# Fitting a minibinder to a bacterial phosphatase

On this protein-tyrosine-phosphatase from Gammaproteobacteria, the binder covered a patch of hydrophobic side chains bordered by an exposed loop and several charged residues. The binder had 63 residues and lay across the patch with two helices.

Target sequence: MAIISLNYRRVSALFSNILICCVGNICRSPMAEALFRQQAATQLNEKTQILSAGTQGLIGHAPDPKAIALMAEHNLDISGYGGTKLNTELAHWAHIILVMETSQKQVVEQRYPTTRGKVFRLLEDERQDIPDPYRQDIEAFKSALILIEQGVEQWVGKLR

Starting binder: MSEEKKERIIEIIEEFIKDQKYYEKELKKALKKGDDKKFEDLLKQALKHIVVFLWLLESVLKK

Backbone model:
């Protein structure tokens, strides 16, 4: 087991371009982007770039107010984020694409076949989806955030 | 090792094989067309996928 972890860690710098996706790019992926960027700043290569998008992204739309409020509690200001729609250029740019749900992996790979092999769930280690809190109360957003934090920590750990 | 861990390992290996078969097919197409740039890009993507495969296995085996 130690042999598996020892030698390939040197190549983690090859994963500079990280794209985080959900559906609308207003609830889950903006929070995940902010948290990932925060941890990357102290733990990953300076060249690491974190972006987010949605498979049906609301171009230019601010994040959901509940997401903004929760990120403010974490001292992260996402109020200036604008929604982005996943496209061929972003799919090509990404070295890894992290999605919230298994169904989103399927959608991304079907629409952008060249993404095969670089699309994973944010909670891939748990084999778990992160439910969409859209149009639900603050508790649904908090529950999603807990899962997002876990997935971000796990992927930053792999990339570090 | 638990039954759940064994099933997860098999799942990871199955997906790895499926994705590497995709890369094999695309690399052969690029070679046949003489498209060196696409061949290099596909090879880099396939190699990155191997790294992630090892990360996923490591996560199962450490737990």
């Amino acid at each position: 087991m130690a042999i598996i972890s020892l030698n390939y860690r040197r190549v983690s710098a090859l994963f500079s371009n990280i794209l985080i996706c959900c559906v609308g790019n207003i609830c889950r992926s903006p929070m995940a982007e902010a948290l990932f960027r925060q941890q990357a700043a102290t733990q990953l290569n300076e060249k690491t770039q974190i972006l987010s998008a949605g498979t049906q992204g609301l171009i230019g739309h601010a994040p959901d107010p509940k997401a903004i409020a929760l990120m403010a509690e974490h001292n992260l200001d996402i109020s200036g984020y604008g929604g982005t729609k996943l496209n061929t250029e972003l799919a090509h740019w990404a070295h890894i694409i992290l999605v919230m749900e298994t169904s989103q992996k399927q959608v991304v790979e079907q629409r952008y076949p060249t993404t095969r092999g670089k699309v994973f769930r944010l909670l891939e280690d748990e084999r778990q989806d992160i439910p969409d809190p859209y149009r639900q109360d603050i508790e649904a957003f908090k529950s999603a955030l807990i899962l997002i934090e876990q997935g971000v920590e796990q992927w930053v750990g792999k990339l570090r | 090792m638990s039954e759940e861990k064994k099933e997860r390992i098999i799942e990871i290996i199955e997906e790895f094989i499926k994705d590497q078969k995709y890369y094999e097919k695309e690399l052969k197409k690029a070679l046949k067309k003489g498209d060196d740039k696409k061949f290099e890009d596909l090879l880099k993507q396939a190699l990155k996928h191997i790294v992630v495969f090892l990360w996923l296995l490591e996560s199962v085996l450490k737990k």

Every structure and outcome here was computed rather than measured, with binding judged from predicted interfaces. Mutations always refer to the binder, and each design was built on and compared with the current lead, initially the starting sequence.

## E15Q, D19N and L54K

Binder E15 and D19 formed salt bridges with target K105 and R116, respectively, while L54 had no steady contact. The variant was predicted to lose a great deal of affinity. It had no reliable pose, so the neutralized acids and the new lysine were all suspects.

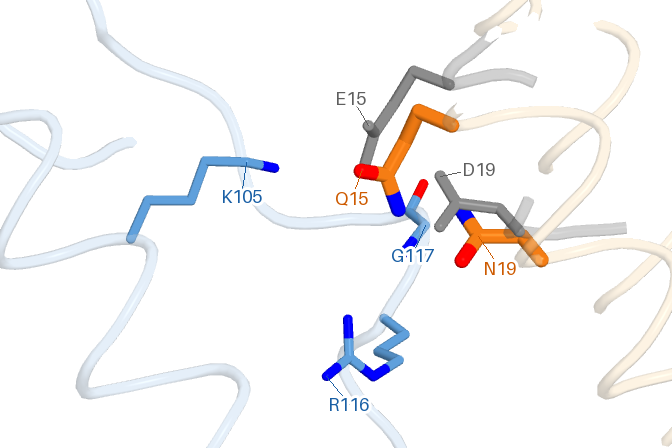
D19N and E15Q near target K105, R116 and G117, with old side chains gray, new ones orange and target residues blue. Only one of the repeated predictions is pictured each time, with dashes for its possible hydrogen bonds; the discussion ignores those that don't recur across predictions.

## S2K, R8E and K48A

Binder S2 made no lasting contact, R8 paired with target E124, and K48 lay against target L14, F15 and H95. With these mutations, the modelled complex was weaker. E8 gained a salt bridge to target R127 but lost E124, while A48 no longer reached H95. The new charge pair probably could not cover those losses.

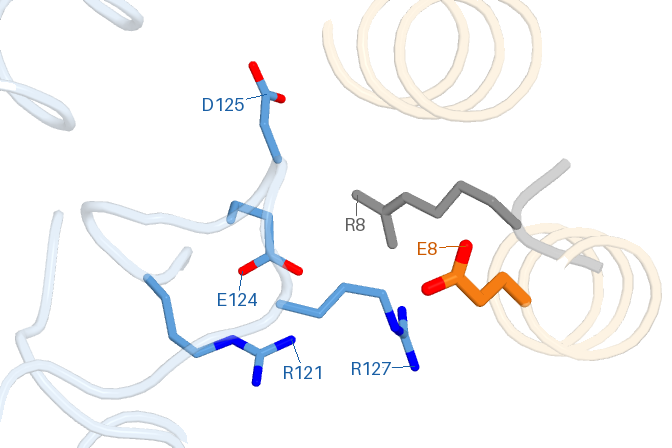
R8E with target R121, E124, D125 and R127.

## Y22F, K48R and W55L

Binder Y22 hydrogen-bonded to the target's P113 backbone, K48 touched L14, F15 and H95, and W55 spread across Y8, S12, F15, W155, K158 and L159. The binder ended up with far better predicted binding and became the current lead.

F22 kept its packing on target R116, and L55 touched only K158. R48 hydrogen-bonded to target H95 and the L14 backbone, as suits arginine's multiple donors. That anchoring may have helped, or the tryptophan may have been crowded, but neither effect was isolated.

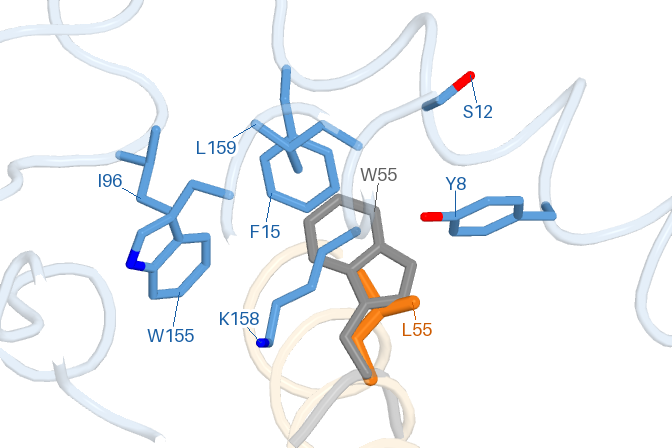
W55L with target Y8, F15, W155, K158 and L159.

## R8Q, R48S and S59Q

Binder R8 paired with target E124, R48 bonded to L14 and H95, and S59 to K158. There was reason to expect much weaker binding from this combination. No dependable pose emerged, though serine was presumably too short to replace R48's hydrogen bonds.

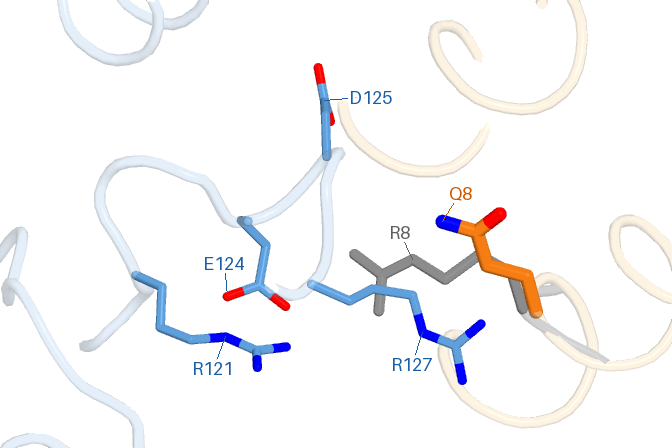
R8Q laid onto the earlier pose, with target R121, E124, D125 and R127.

## F22A, Q45A and K63Y

Binder F22 rested on target R116, Q45 bonded to the T114 and R116 backbone, and K63 paired with E126. In the model, this variant seemed to bind far less strongly than the current lead. None of the replacements held a steady contact, suggesting that the alanines had loosened the grip on the target loop.

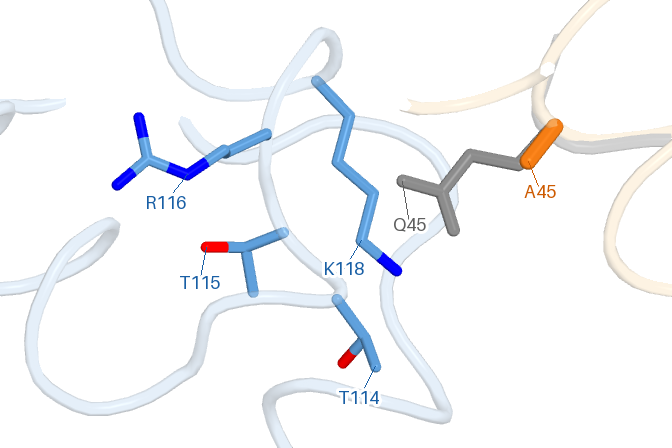
Q45A with target T114, R116 and K118.

## R8Q, D41E and Q45M

Binder R8 paired with target E124, D41 touched H92, and Q45 bonded to the loop backbone. Together, the mutations reduced predicted affinity. Q8 found the target's D125 backbone, but E41 and M45 only grazed H92 and T114. Losing a salt bridge and glutamine's polar tip may both have mattered.

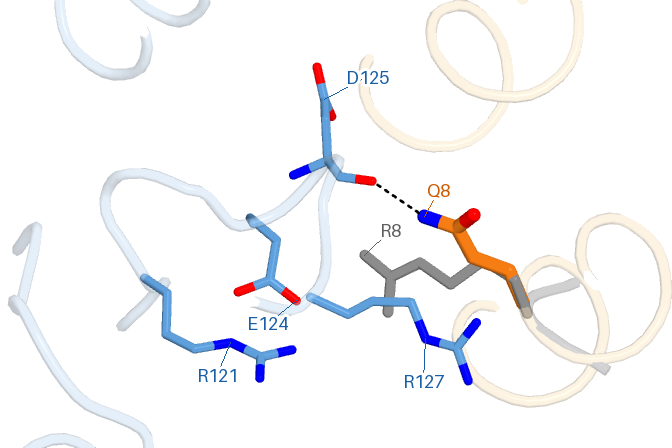
R8Q with target R121, E124, D125 and R127.

## R8K, Q45H and S59F

Binder R8, Q45 and S59 made polar contacts with target E124, the loop backbone and K158, respectively. Once they were replaced, the computed complex was much weaker. K8 merely brushed target R127, H45 lay on K118, and F59 on D125. Packing apparently made a poor substitute for the polar bonds, and lysine's charge did not preserve the E124 pairing.

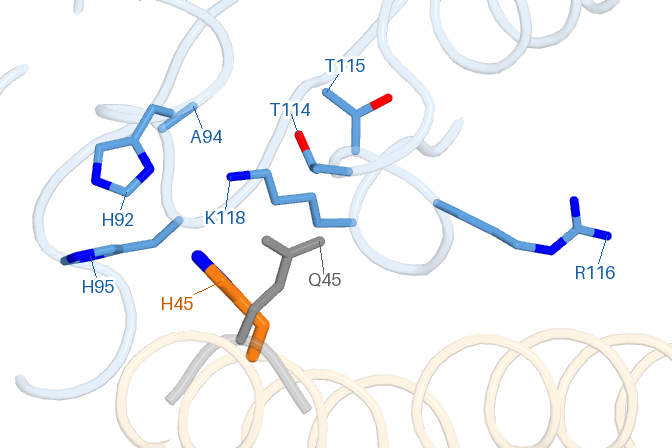
Q45H with target T114, R116 and K118.

## E11N, R48E and L56A

Binder E11 paired with target R127, R48 bonded to L14 and H95, and L56 covered F120. This binder came out with far worse predicted binding. Its placement was uncertain, but glutamate cannot donate a hydrogen bond to a backbone carbonyl, and alanine probably left F120 less covered.

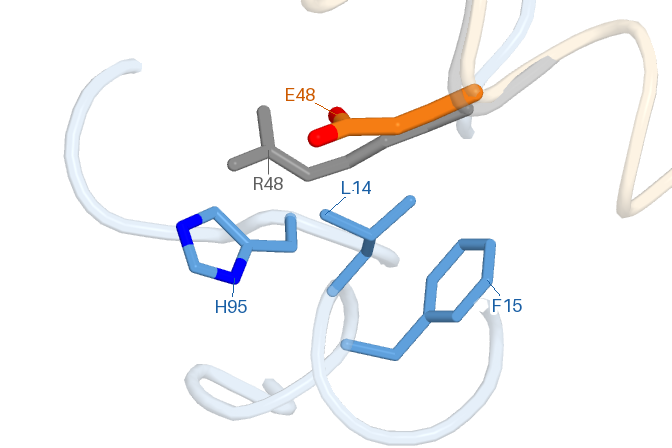
R48E laid onto the earlier pose, with target L14, F15 and H95.

## D41P, R48A and V52P

Binder D41 touched target H92, R48 bonded to L14 and H95, and V52 sat among F15, F120 and W155. These mutations were expected to weaken binding. The pose shifted: P41 lost H92, A48 kept only F15, and P52 lost W155. The prolines may have distorted the second helix, which also lost Q45's hold on the target loop.

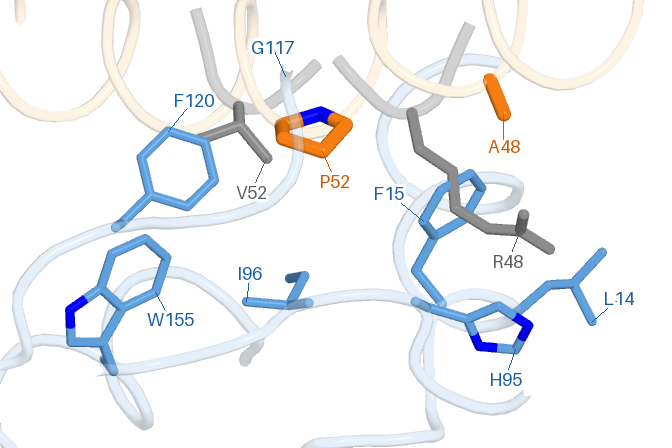
V52P and R48A with target L14, F15, H95, F120 and W155.

## F22A, L55K and L56F

Binder F22, L55 and L56 packed against target R116, K158 and F120, respectively. The variant appeared to bind far less strongly than the current lead in the prediction. With no trustworthy pose, repulsion between binder K55 and target K158 was only one possible explanation.

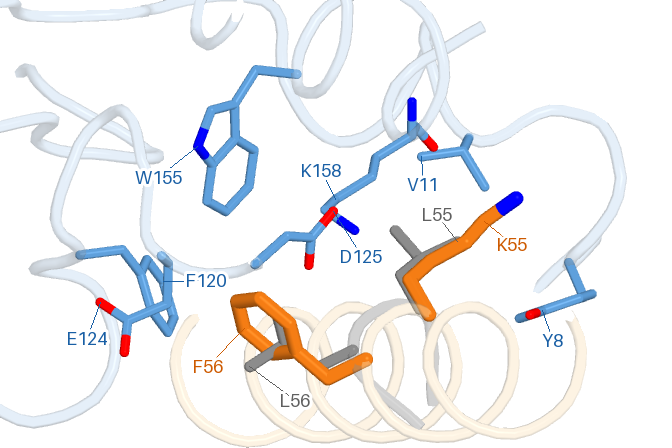
L56F and L55K with target F120, W155 and K158.

## E11N, E15S and V52A

Binder E11 and E15 paired with target R127 and K105, while V52 nestled among F15, F120 and W155. The changes sharply reduced predicted affinity. The model could not place the binder reliably, perhaps because charge pairing and central hydrophobic bulk were removed together.

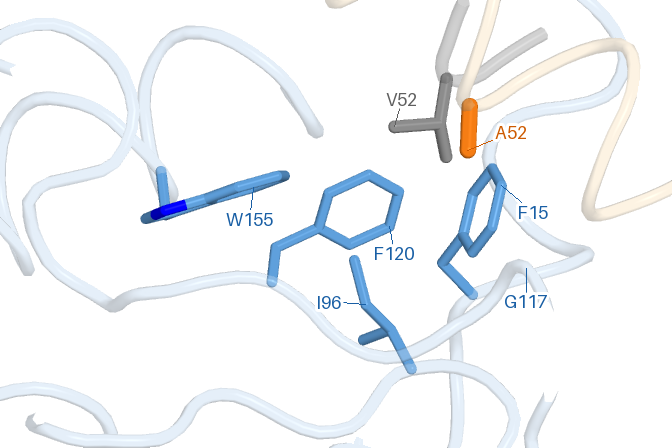
V52A with target F15, F120 and W155.

## E4S, F22P and L56I

Binder E4 grazed target R127, F22 lay on R116, and L56 on F120. With these substitutions, the predicted complex was much weaker. S4 lost contact and P22 scarcely reached target R116, although I56 added E124 and W155. Losing the aromatic ring or putting proline in the first helix may have outweighed that extra packing.

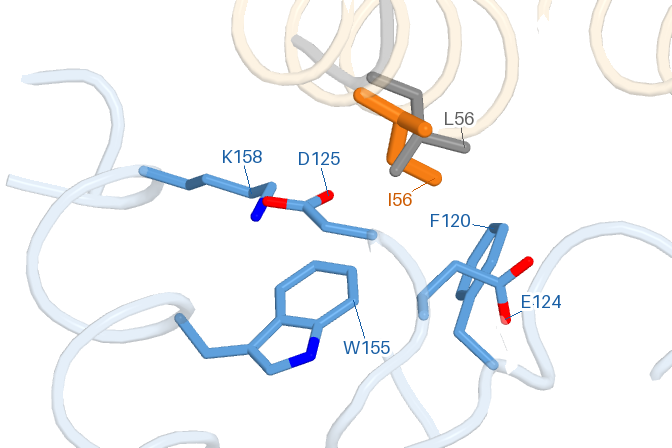
L56I with target F120, E124 and W155.

## E11D, Y23H and L55A

Binder E11 paired with target R127, Y23 bonded to the R116 backbone, and L55 touched K158. The binder ended up far worse in modelled binding. D11 and A55 kept their partners, but H23 only skimmed target R116 and G117. Tyrosine's lost hydrogen bond was a plausible cause, though thinner packing from alanine could have contributed.

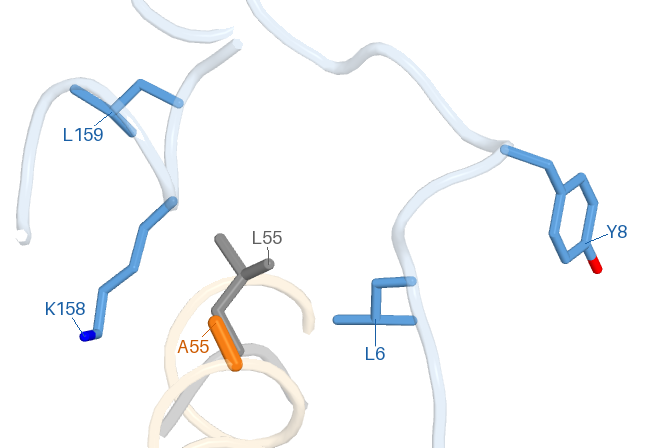
L55A with target Y8, K158 and L159.

## F22V, Q45R and R48K

Binder F22 and Q45 held the target loop around R116, and R48 bonded to L14 and H95. There was reason to expect a large loss of binding. No convincing pose was found, but binder R45 would have brought positive charge toward target R116 and K118, a likely mismatch.

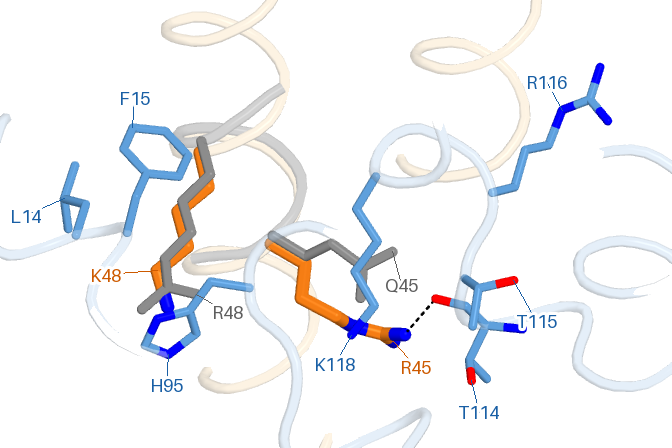
R48K and Q45R with target L14, F15, H95, R116 and K118.

## F22A, H49L and L55F

Binder F22, H49 and L55 rested on target R116, G117 and K158, respectively. The modelled variant seemed to bind much less strongly than the current lead. Its pose was unresolved, though the result fitted the pattern of poor designs whenever position 22 lost its ring.

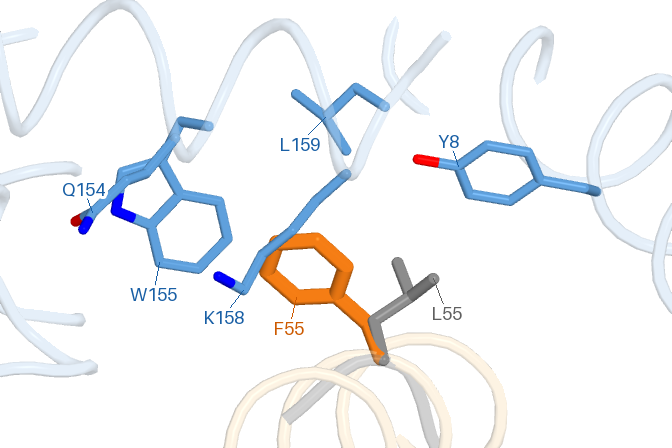
L55F laid onto the earlier pose, with target Y8, W155, K158 and L159.

## K21D, D41Y and H49S

Binder K21 had no steady partner, D41 touched target H92, and H49 lay on G117. The combination enhanced predicted affinity and became the current lead.

Y41 packed on target H92 and added a hydrogen bond to K118, S49 stayed against G117, and D21 made no regular contact. Tyrosine's ring and hydroxyl may have served both partners, and small serine may have fitted the loop better. Binder Q45 lost its bond to the R116 backbone, so that bond appeared dispensable here.

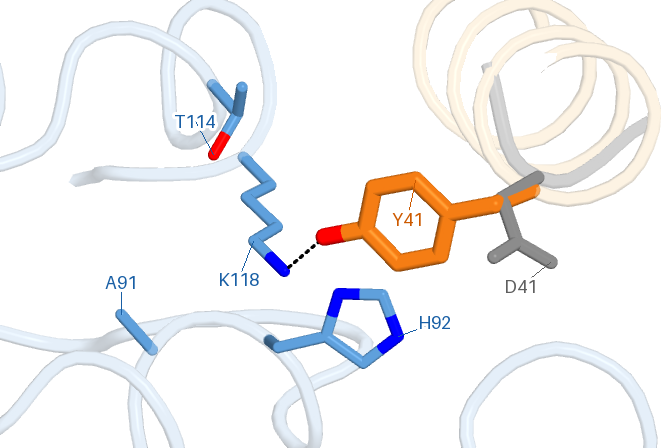
D41Y with target H92 and K118.

## D19L, L56W and E58M

Binder D19 touched target G117, L56 covered F120, and E58 hydrogen-bonded to Y8. With these mutations, the computed complex was far weaker. L19 added target R116 and W56 reached E124, W155 and K158, but M58 lost its partner. Binder R8 also let go of E124, possibly displaced by the bulky tryptophan.

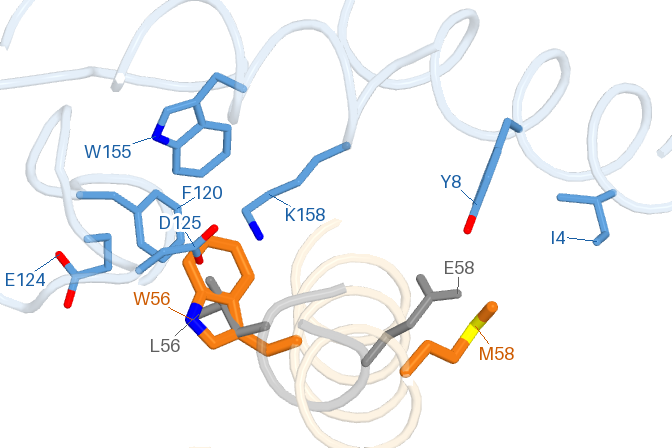
L56W and E58M with target Y8, F120, E124, W155 and K158.

## K44M, F53Y and K63R

None of binder K44, F53 or K63 had a steady target contact in the current lead. The binder came out with better predicted binding, and these mutations were kept.

Y53 packed on target F120, M44 brushed L14, and R63 remained unengaged. Binder S49 also gained a hydrogen bond to the target's G117 backbone. A closer fit around F120 and the loop may explain the gain, though no single mutation could be credited.

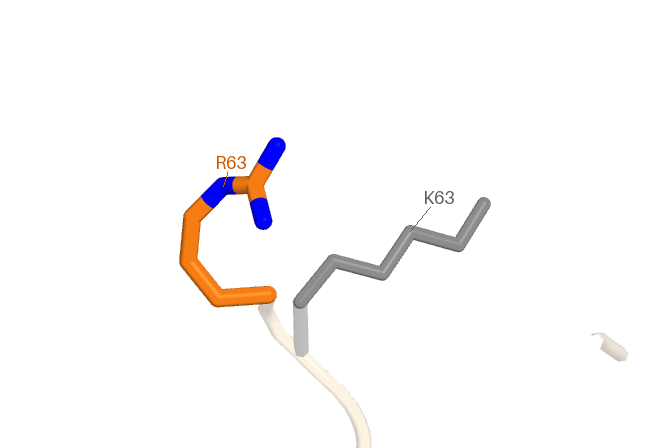
K63R, with no target residue close enough to be drawn.

## What this target wants

That last design was the best overall, with a confidently modelled interface and far better predicted binding than the start. It carried K21D, Y22F, D41Y, K44M, K48R, H49S, F53Y, W55L and K63R.

Final binder: MSEEKKERIIEIIEEFIKDQDFYEKELKKALKKGDDKKFEYLLMQALRSIVVYLLLLESVLKR

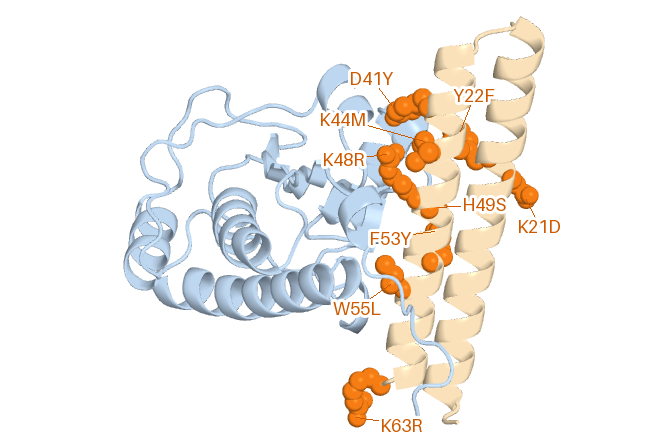
The final complex, with the target pale blue, the binder pale orange and mutated side chains as orange spheres.

The predictions favored a compact hydrophobic center, with binder V51, V52 and L56 covering target F15, F120 and W155, Y53 beside F120, and L55 against K158. Along the target loop, they favored aromatic F22 and Y23 near R116, small polar S49 at G117, and Y41 and Q45 by K118.

Around the rim, the favored binder residues were R48 for hydrogen bonds to target L14 and H95, R8 and E11 for salt bridges to E124 and R127, and S59 for a hydrogen bond to K158.

The predictions argued against helix prolines, losing the ring at binder position 22, replacing R8, R48 or Q45, and enlarging L56. Because mutations always came in groups, these preferences remained inferences, but extra packing repeatedly failed to make up for lost polar contacts.